# Fitting a minibinder to an ArsR family regulator

How do you grip a surface that offers so little grease? This site, on a DNA-binding ArsR family transcriptional regulator from Gammaproteobacteria, centres on a helix rich in serine, glutamine and alanine. Basic side chains and a few hydrophobic ones lie alongside. A binder must cover this patch while compensating the polar groups it takes away from water.

The target sequence: MQLYRSDLPSQAAESKRNLDSNNGDRLVSQANKQPANEQTDSKEMLELMKENAGRAAKLMRALGNDSRLLILCHLDGQELSVSELNSRLDLSQSALSQHLAVLRKDELVKTRRASQTIYYSLEGDTAKRIIRTLHEMFCPETL

The starting minibinder, 63 residues long: SEETEEEMDEKLKKIKEKMKKNPGKKDEYIKEAVEAFSKYLKQKGYYVDDPEFLKDLMYEILQ

Structure prediction before any mutation:
Amino acid sequence: MQLYRSDLPSQAAESKRNLDSNNGDRLVSQANKQPANEQTDSKEMLELMKENAGRAAKLMRALGNDSRLLILCHLDGQELSVSELNSRLDLSQSALSQHLAVLRKDELVKTRRASQTIYYSLEGDTAKRIIRTLHEMFCPETL
Amino acid sequence: SEETEEEMDEKLKKIKEKMKKNPGKKDEYIKEAVEAFSKYLKQKGYYVDDPEFLKDLMYEILQ
Repeated sequence: MQLYRSDLPSQAAESKRNLDSNNGDRLVSQANKQPANEQTDSKEMLELMKENAGRAAKLMRALGNDSRLLILCHLDGQELSVSELNSRLDLSQSALSQHLAVLRKDELVKTRRASQTIYYSLEGDTAKRIIRTLHEMFCPETL
Repeated sequence: SEETEEEMDEKLKKIKEKMKKNPGKKDEYIKEAVEAFSKYLKQKGYYVDDPEFLKDLMYEILQ
């Protein structure tokens, strides 16, 4: 069923969007109107934004599939093998295998080998936060 | 042309049947499956550069 409650509130209270204090820009202070420093900082910031946008876009492409989202939902809070996922999902063997390979390549799931079985689980906080956010957006909280 | 999902499933099923008939060639058939599945992933736009993972996956689903 849906999650009982999201562990991560919006983080608005801890948003880094306002972590810049105005005193933190004393290098760019009114006394130092150096175009070269300002231009260099802006170029570095633009390059960082482009890199972050690229990583985010790659992530969105990995998530842009109904089956992969369902796989991630089943892995929240547990480990499952290919056989266990196949029994819970209406997917062919090659489709499920393809989606698991994509999710692993994109570091949304990790694997643990036990004998001849691979167990899948969510990798880090990225997949967990996304799945919980989507749960909050699209699923009622009541049962 | 591109392999369909059903064609890939049938190919894996045939490899599994060969492995049952010739258990002494298990590693050869796993290699065949990894190569076929890697090609299938590439046609779908995915390059999975982890041959050990693909080997373990094929071992599991082909038993």

All structures and binding outcomes here are computed, not measured. Each variant is made from the best design so far, the incumbent, and compared with it. Every residue named up to position 63 is the binder's, and higher numbers are the target's.

## 1. D50E

Problem: The binder's loop residue D50 forms a salt bridge with the target's R104. Is D50E predicted to bind better or worse?

Solution: Worse; predicted binding drops. E50 keeps the bridge, but I61 loses its backbone hydrogen bond to Q93. The longer side chain may shift the binder a little, though the contacts offer no clear cause.

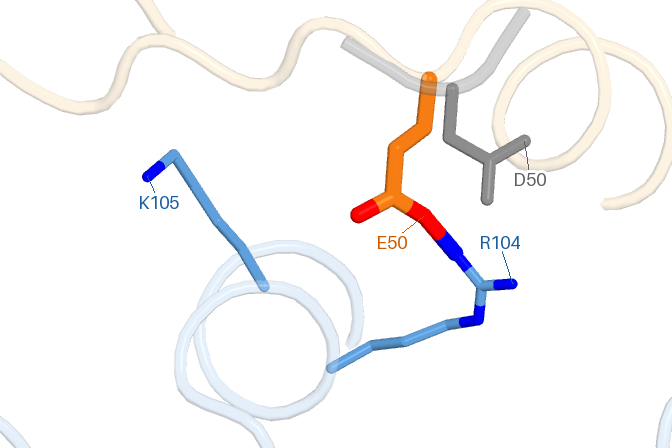
D50E beside the target's R104 and K105, with the old side chain gray, the new one orange and target residues blue. These views use one predicted model apiece and draw its polar contacts as dashes; only those that persist from model to model count as bonds in the text.

## 2. E60R

Problem: E60, in binder helix 3, rests against V82 and T117 and hydrogen-bonds to the backbone of I118. What is the expected effect of E60R?

Solution: It is expected to diminish binding greatly, and the complex has no reliable placement. Arginine cannot accept a backbone hydrogen bond as glutamate can, and its charge probably suits this basic surface poorly.

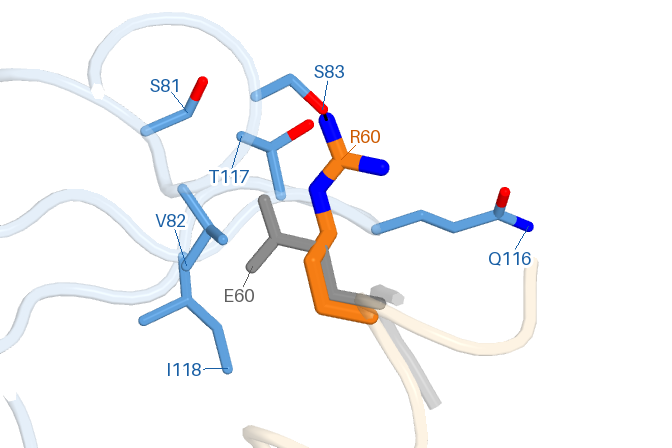
E60R near the target's V82, T117 and I118.

## 3. D9H and E60R

Problem: D9, in helix 1, hydrogen-bonds to S92 and S94, while E60 holds the I118 backbone. Is there any binding penalty from D9H with E60R?

Solution: Yes, a large predicted penalty, again with no trustworthy binding position. Since E60R does this alone, we learn only that D9H fails to rescue it.

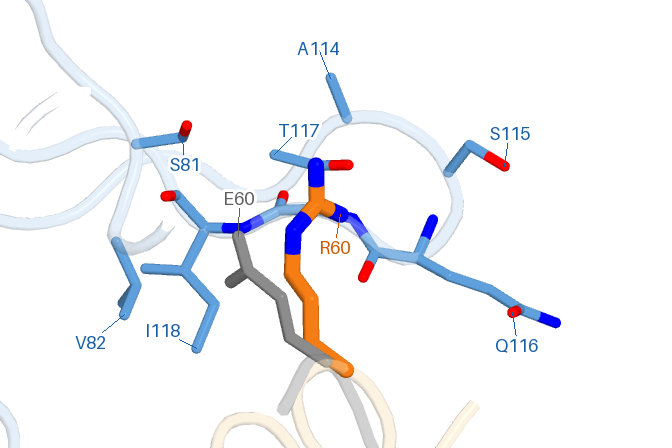
E60R near the target's V82, T117 and I118, with the variant laid onto the earlier design's pose.

## 4. E52Q and L57F

Problem: In helix 3, E52 only grazes R113, and L57 leans on S97. With E52Q and L57F, does the binder still hold on as well?

Solution: No, it is predicted to hold on far less well, and its docking becomes uncertain. A ring crowding the target helix at 57 is plausible, but this variant cannot separate the swaps.

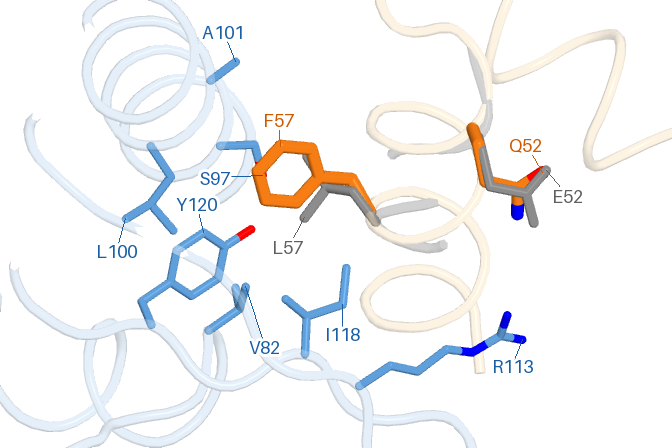
L57F and E52Q with the target's S97, A101 and R113, the variant laid onto the earlier design's pose.

## 5. D56S

Problem: D56, in helix 3, touches I118 and makes a salt bridge with R113. D56S: keep or toss?

Solution: Toss; modelled binding worsens. S56 still touches I118 but lets go of R113. E60 gains a hydrogen bond to the V82 backbone, and E5 loses one to S94. The missing charge pair is the likeliest cost.

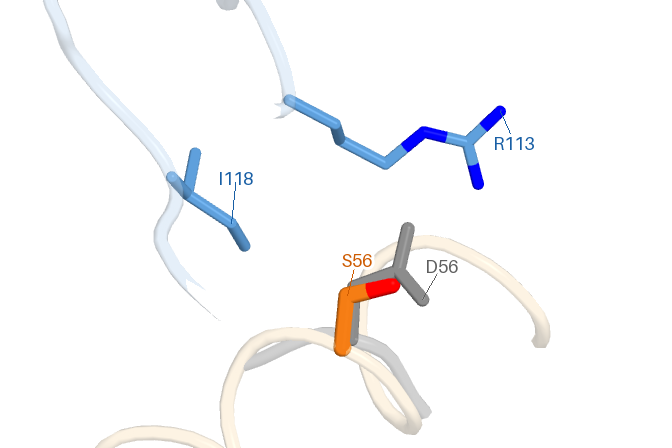
D56S beside the target's R113 and I118.

## 6. F37W

Problem: F37, in helix 2, lies across S94, S97 and Q98. Is the effect of F37W on affinity positive, negative or null?

Solution: Strongly negative in the prediction, which finds no dependable way to seat the binder. The larger indole ring probably does not fit where phenylalanine meets the target helix.

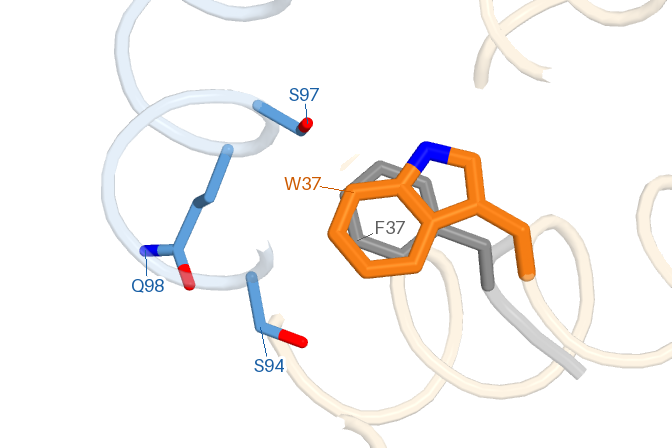
F37W against the target's S94, S97 and Q98.

## 7. F53W

Problem: F53, in helix 3, nestles among A101, R104, I118 and Y120. Does F53W bind better or worse?

Solution: Neither; predicted binding is about the same. W53 keeps those neighbours and now hydrogen-bonds to Y120, while I61 loses its backbone bond to Q93. There seems to be room for a bigger ring, but no net reward. The starting design remains the incumbent.

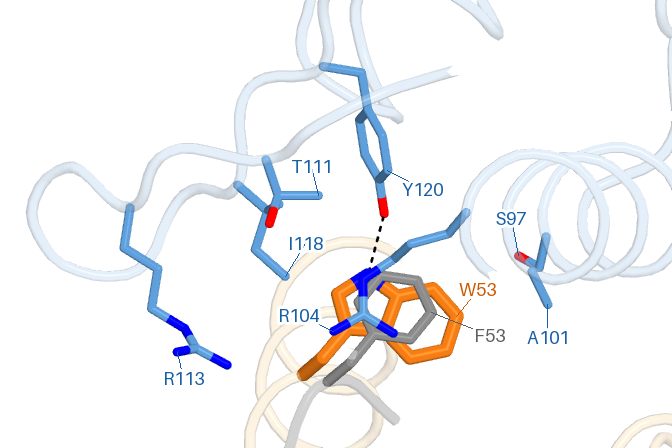
F53W among the target's A101, R104, I118 and Y120.

## 8. I61Q

Problem: I61, near the end of helix 3, touches Q93 and hydrogen-bonds to it through its own backbone. What should we expect from I61Q?

Solution: It is expected to enhance binding, and it becomes the incumbent. Q61 keeps those contacts, reaches V82, and adds hydrogen bonds to N86, S97 and the Q93 backbone. Contacts from E5 to A95 and F53 to I118 lapse. This polar corner apparently prefers a side chain that can hydrogen-bond, which isoleucine's cannot.

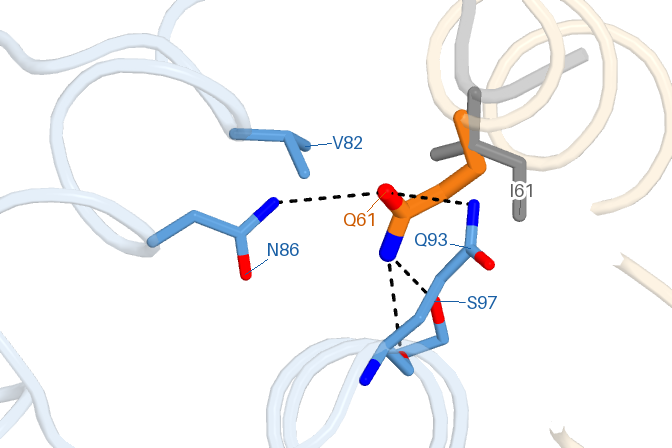
I61Q among the target's V82, N86, Q93 and S97.

## 9. F37Y

Problem: F37 covers S94, S97 and Q98. Does adding a hydroxyl, through F37Y, carry any penalty?

Solution: Yes, a heavy one is predicted. Y37 hydrogen-bonds to the backbone at S94 and Q98 but no longer packs against Q98, and the bonding of E5 and E60 shifts. Given the tryptophan result, this space may tolerate nothing larger than phenylalanine. New hydrogen bonds do not guarantee a better fit.

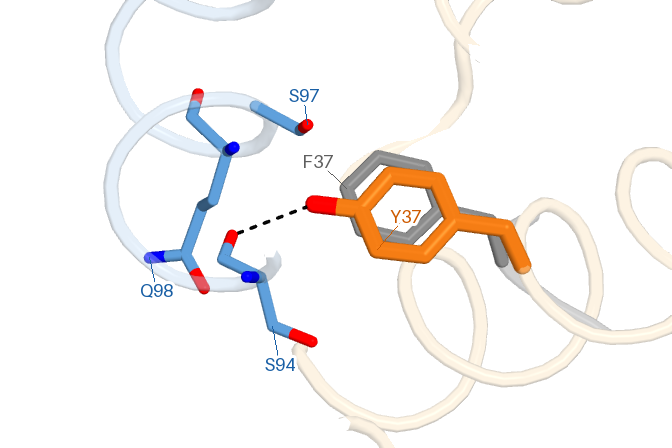
F37Y against the target's S94, S97 and Q98.

## 10. L57S

Problem: L57 sits against S97 on the target helix. Does the L57S variant hold on as well as the incumbent?

Solution: No, its predicted hold is much weaker, with no convincing bound arrangement. Serine might look like a natural partner for another serine, but it probably leaves a gap where leucine supplies nonpolar bulk.

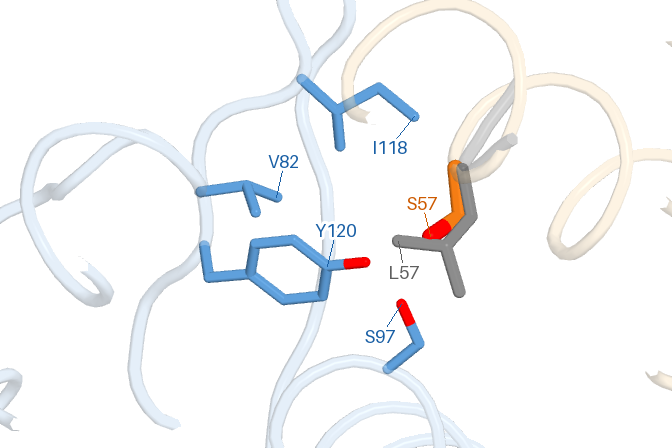
L57S near the target's V82, S97, I118 and Y120.

## 11. K44T and Y47W

Problem: K44, in helix 2, rests on Q98, and the backbone of loop residue Y47 hydrogen-bonds to K105. K44T with Y47W: keep or toss?

Solution: Toss; predicted binding worsens sharply. W47 preserves the backbone bond, but T44 hardly reaches Q98, and Y46 also loses touch with it. Uncovering Q98 may be the cost, though neither swap is tested alone.

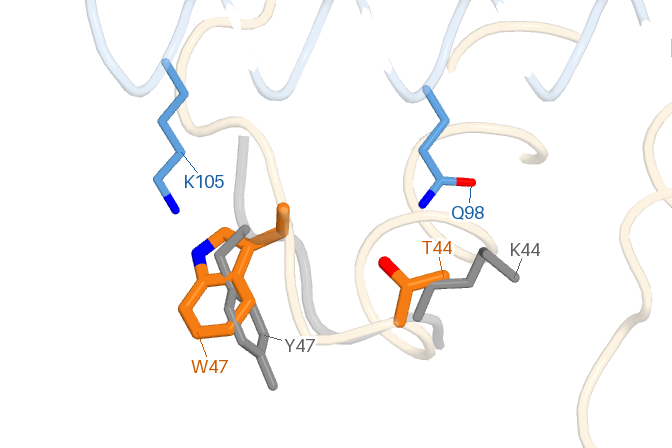
K44T and Y47W near the target's Q98 and K105.

## 12. F53I

Problem: In the incumbent, F53 contacts A101, R104 and Y120. Is the effect of F53I positive, negative or null?

Solution: Positive for predicted affinity, so it joins I61Q in the incumbent. I53 keeps A101 and R104 and trades Y120 for K105. L57 now reaches L100 and A101, and D56 takes over the R104 salt bridge from D50, while E60 leaves T117. Rings fit here, but a smaller side chain seems to let helix 3 settle more snugly.

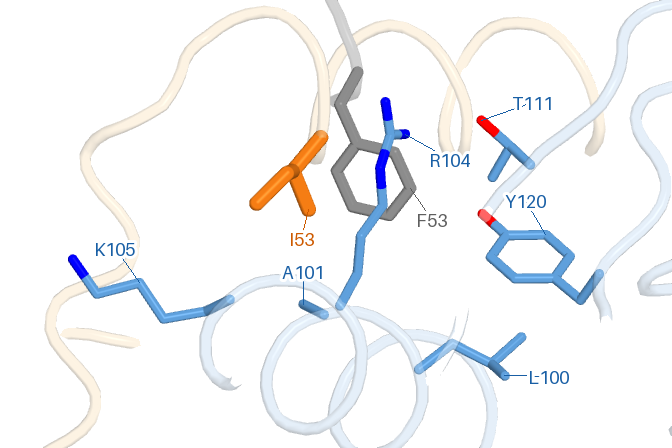
F53I among the target's A101, R104, K105 and Y120.

## 13. E52Q

Problem: E52 now just brushes R104. Does E52Q on its own bind better or worse?

Solution: Neither, according to the prediction, and the incumbent stays. Q52 is equally peripheral, so this charge seems dispensable. That points to L57F as the trouble in variant 4, although the surrounding design has since changed.

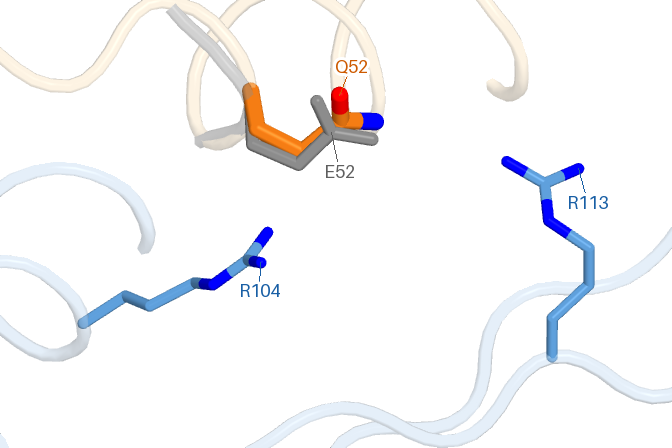
E52Q near the target's R104 and R113.

## 14. E5I and L57Y

Problem: E5, in helix 1, hydrogen-bonds to S92 and touches A95. L57 contacts S97, L100 and A101. What is the expected effect of E5I with L57Y?

Solution: Binding is expected to fall steeply, and no credible docked structure emerges. Isoleucine cannot make E5's side-chain hydrogen bond, and tyrosine may crowd position 57. Either or both could be responsible.

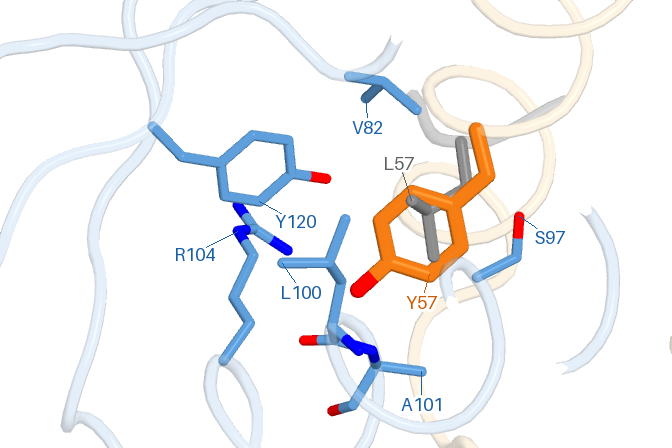
L57Y near the target's S97, L100 and A101.

## 15. L57G

Problem: L57G removes the side chain that meets S97, L100 and A101. Is there a binding penalty?

Solution: Yes, the computed penalty is severe, and the binder's position is again unresolved. As with serine, the likely problem is lost hydrophobic filling. Glycine's flexibility may also loosen helix 3.

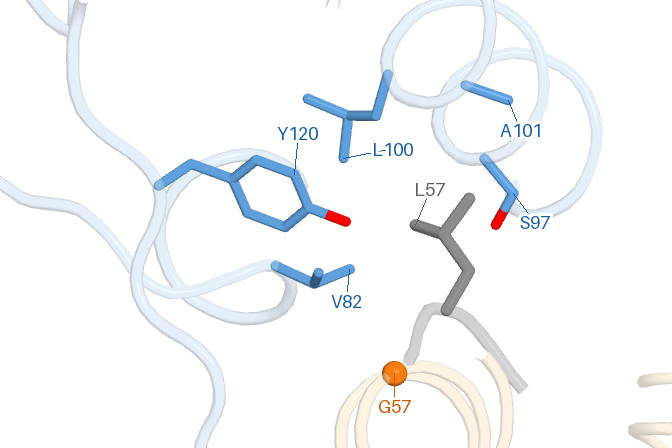
L57G near the target's S97, L100 and A101.

## 16. D49H and I53F

Problem: Loop residue D49 forms a salt bridge with K105, and I53 touches A101, R104 and K105. With D49H and I53F, does the binder hold on as well?

Solution: No, far less well in the model. H49 finds no lasting partner. F53 returns to Y120, L57 withdraws from L100 and A101, and the R104 bridge passes from D56 back to D50. This largely undoes variant 12, and losing the K105 bridge may add to the damage.

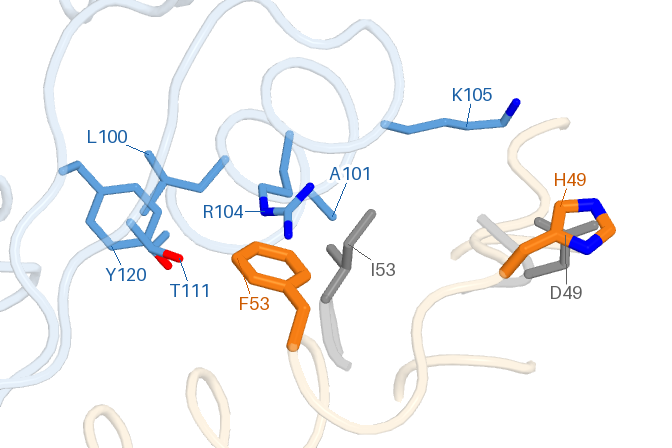
I53F and D49H near the target's A101, R104, K105 and Y120.

## 17. D50E and Y59S

Problem: D50 has no persistent target contact in the incumbent, while Y59, in helix 3, touches and hydrogen-bonds to Q116. D50E with Y59S: keep or toss?

Solution: Keep; predicted binding improves, and both swaps enter the incumbent. E50 lies against K105 and forms a salt bridge with it, while S59 has no stable contact. In variant 1, D50E only preserved an existing bridge, whereas here its extra reach may supply a new one. Still, neither swap can be credited separately.

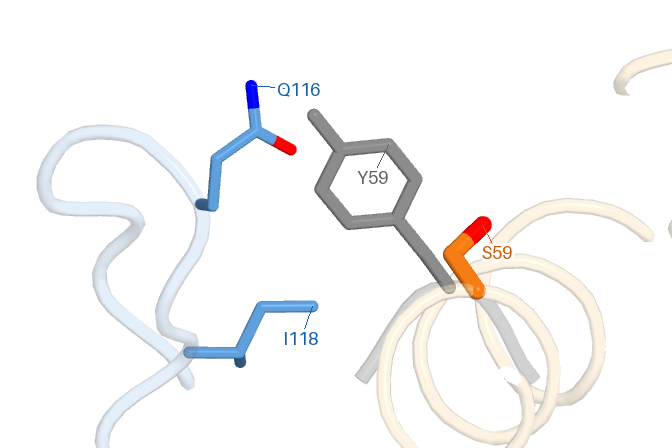
Y59S near the target's Q116 and I118.

## 18. Q61S

Problem: Q61 touches Q93 and hydrogen-bonds to both Q93 and S97. Is the effect of Q61S positive, negative or null?

Solution: Essentially null for predicted affinity, so Q61 stays. S61 retains only a hydrogen bond to Q93. A polar side chain facing Q93 may matter more than glutamine's wider network.

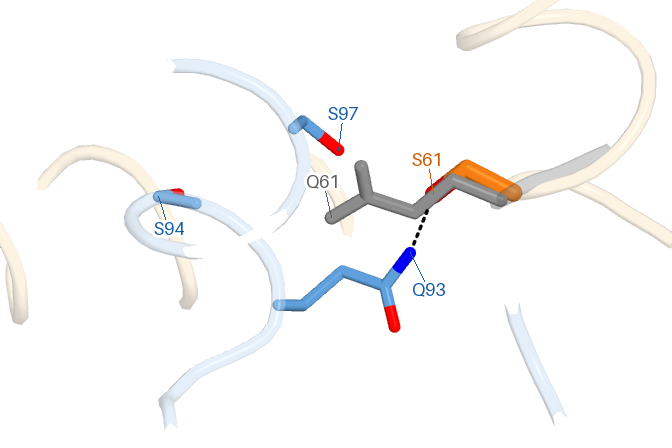
Q61S near the target's Q93, S94 and S97.

## What this target wants

The best design is variant 17, carrying D50E, F53I, Y59S and I61Q. It is predicted to bind far better than the start, with a confidently modelled interface.

Its sequence: SEETEEEMDEKLKKIKEKMKKNPGKKDEYIKEAVEAFSKYLKQKGYYVDEPEILKDLMSEQLQ

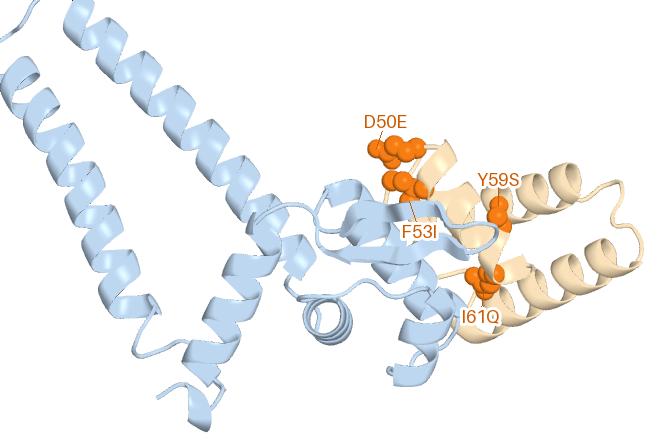
The final complex, with the target pale blue, the binder pale orange and side chains that differ from the start as orange spheres.

The predictions favor closely sized hydrophobic side chains along the target helix: phenylalanine at binder position 37 over S94, S97 and Q98, isoleucine at 53 against A101, and leucine at 57 against S97, L100 and A101. They argue against enlarging 37 or shrinking 57. Rings at 57 also look risky, though they appear only in paired swaps.

Around that core, they favor acids facing the target's basic residues and exposed backbone: D56 for R104 and R113, E60 for the I118 backbone, and probably E50 for K105 once I53 is present. Avoid removing the charge at 56 or reversing it at 60. Position 61 does best with a polar side chain facing Q93, either glutamine or serine, while 52 tolerates losing its charge.

E5, M8 and D9 meet the target around S92 and S94, and L41, K44 and Y46 cover Q98. None is tested alone, so preserving them is the cautious choice.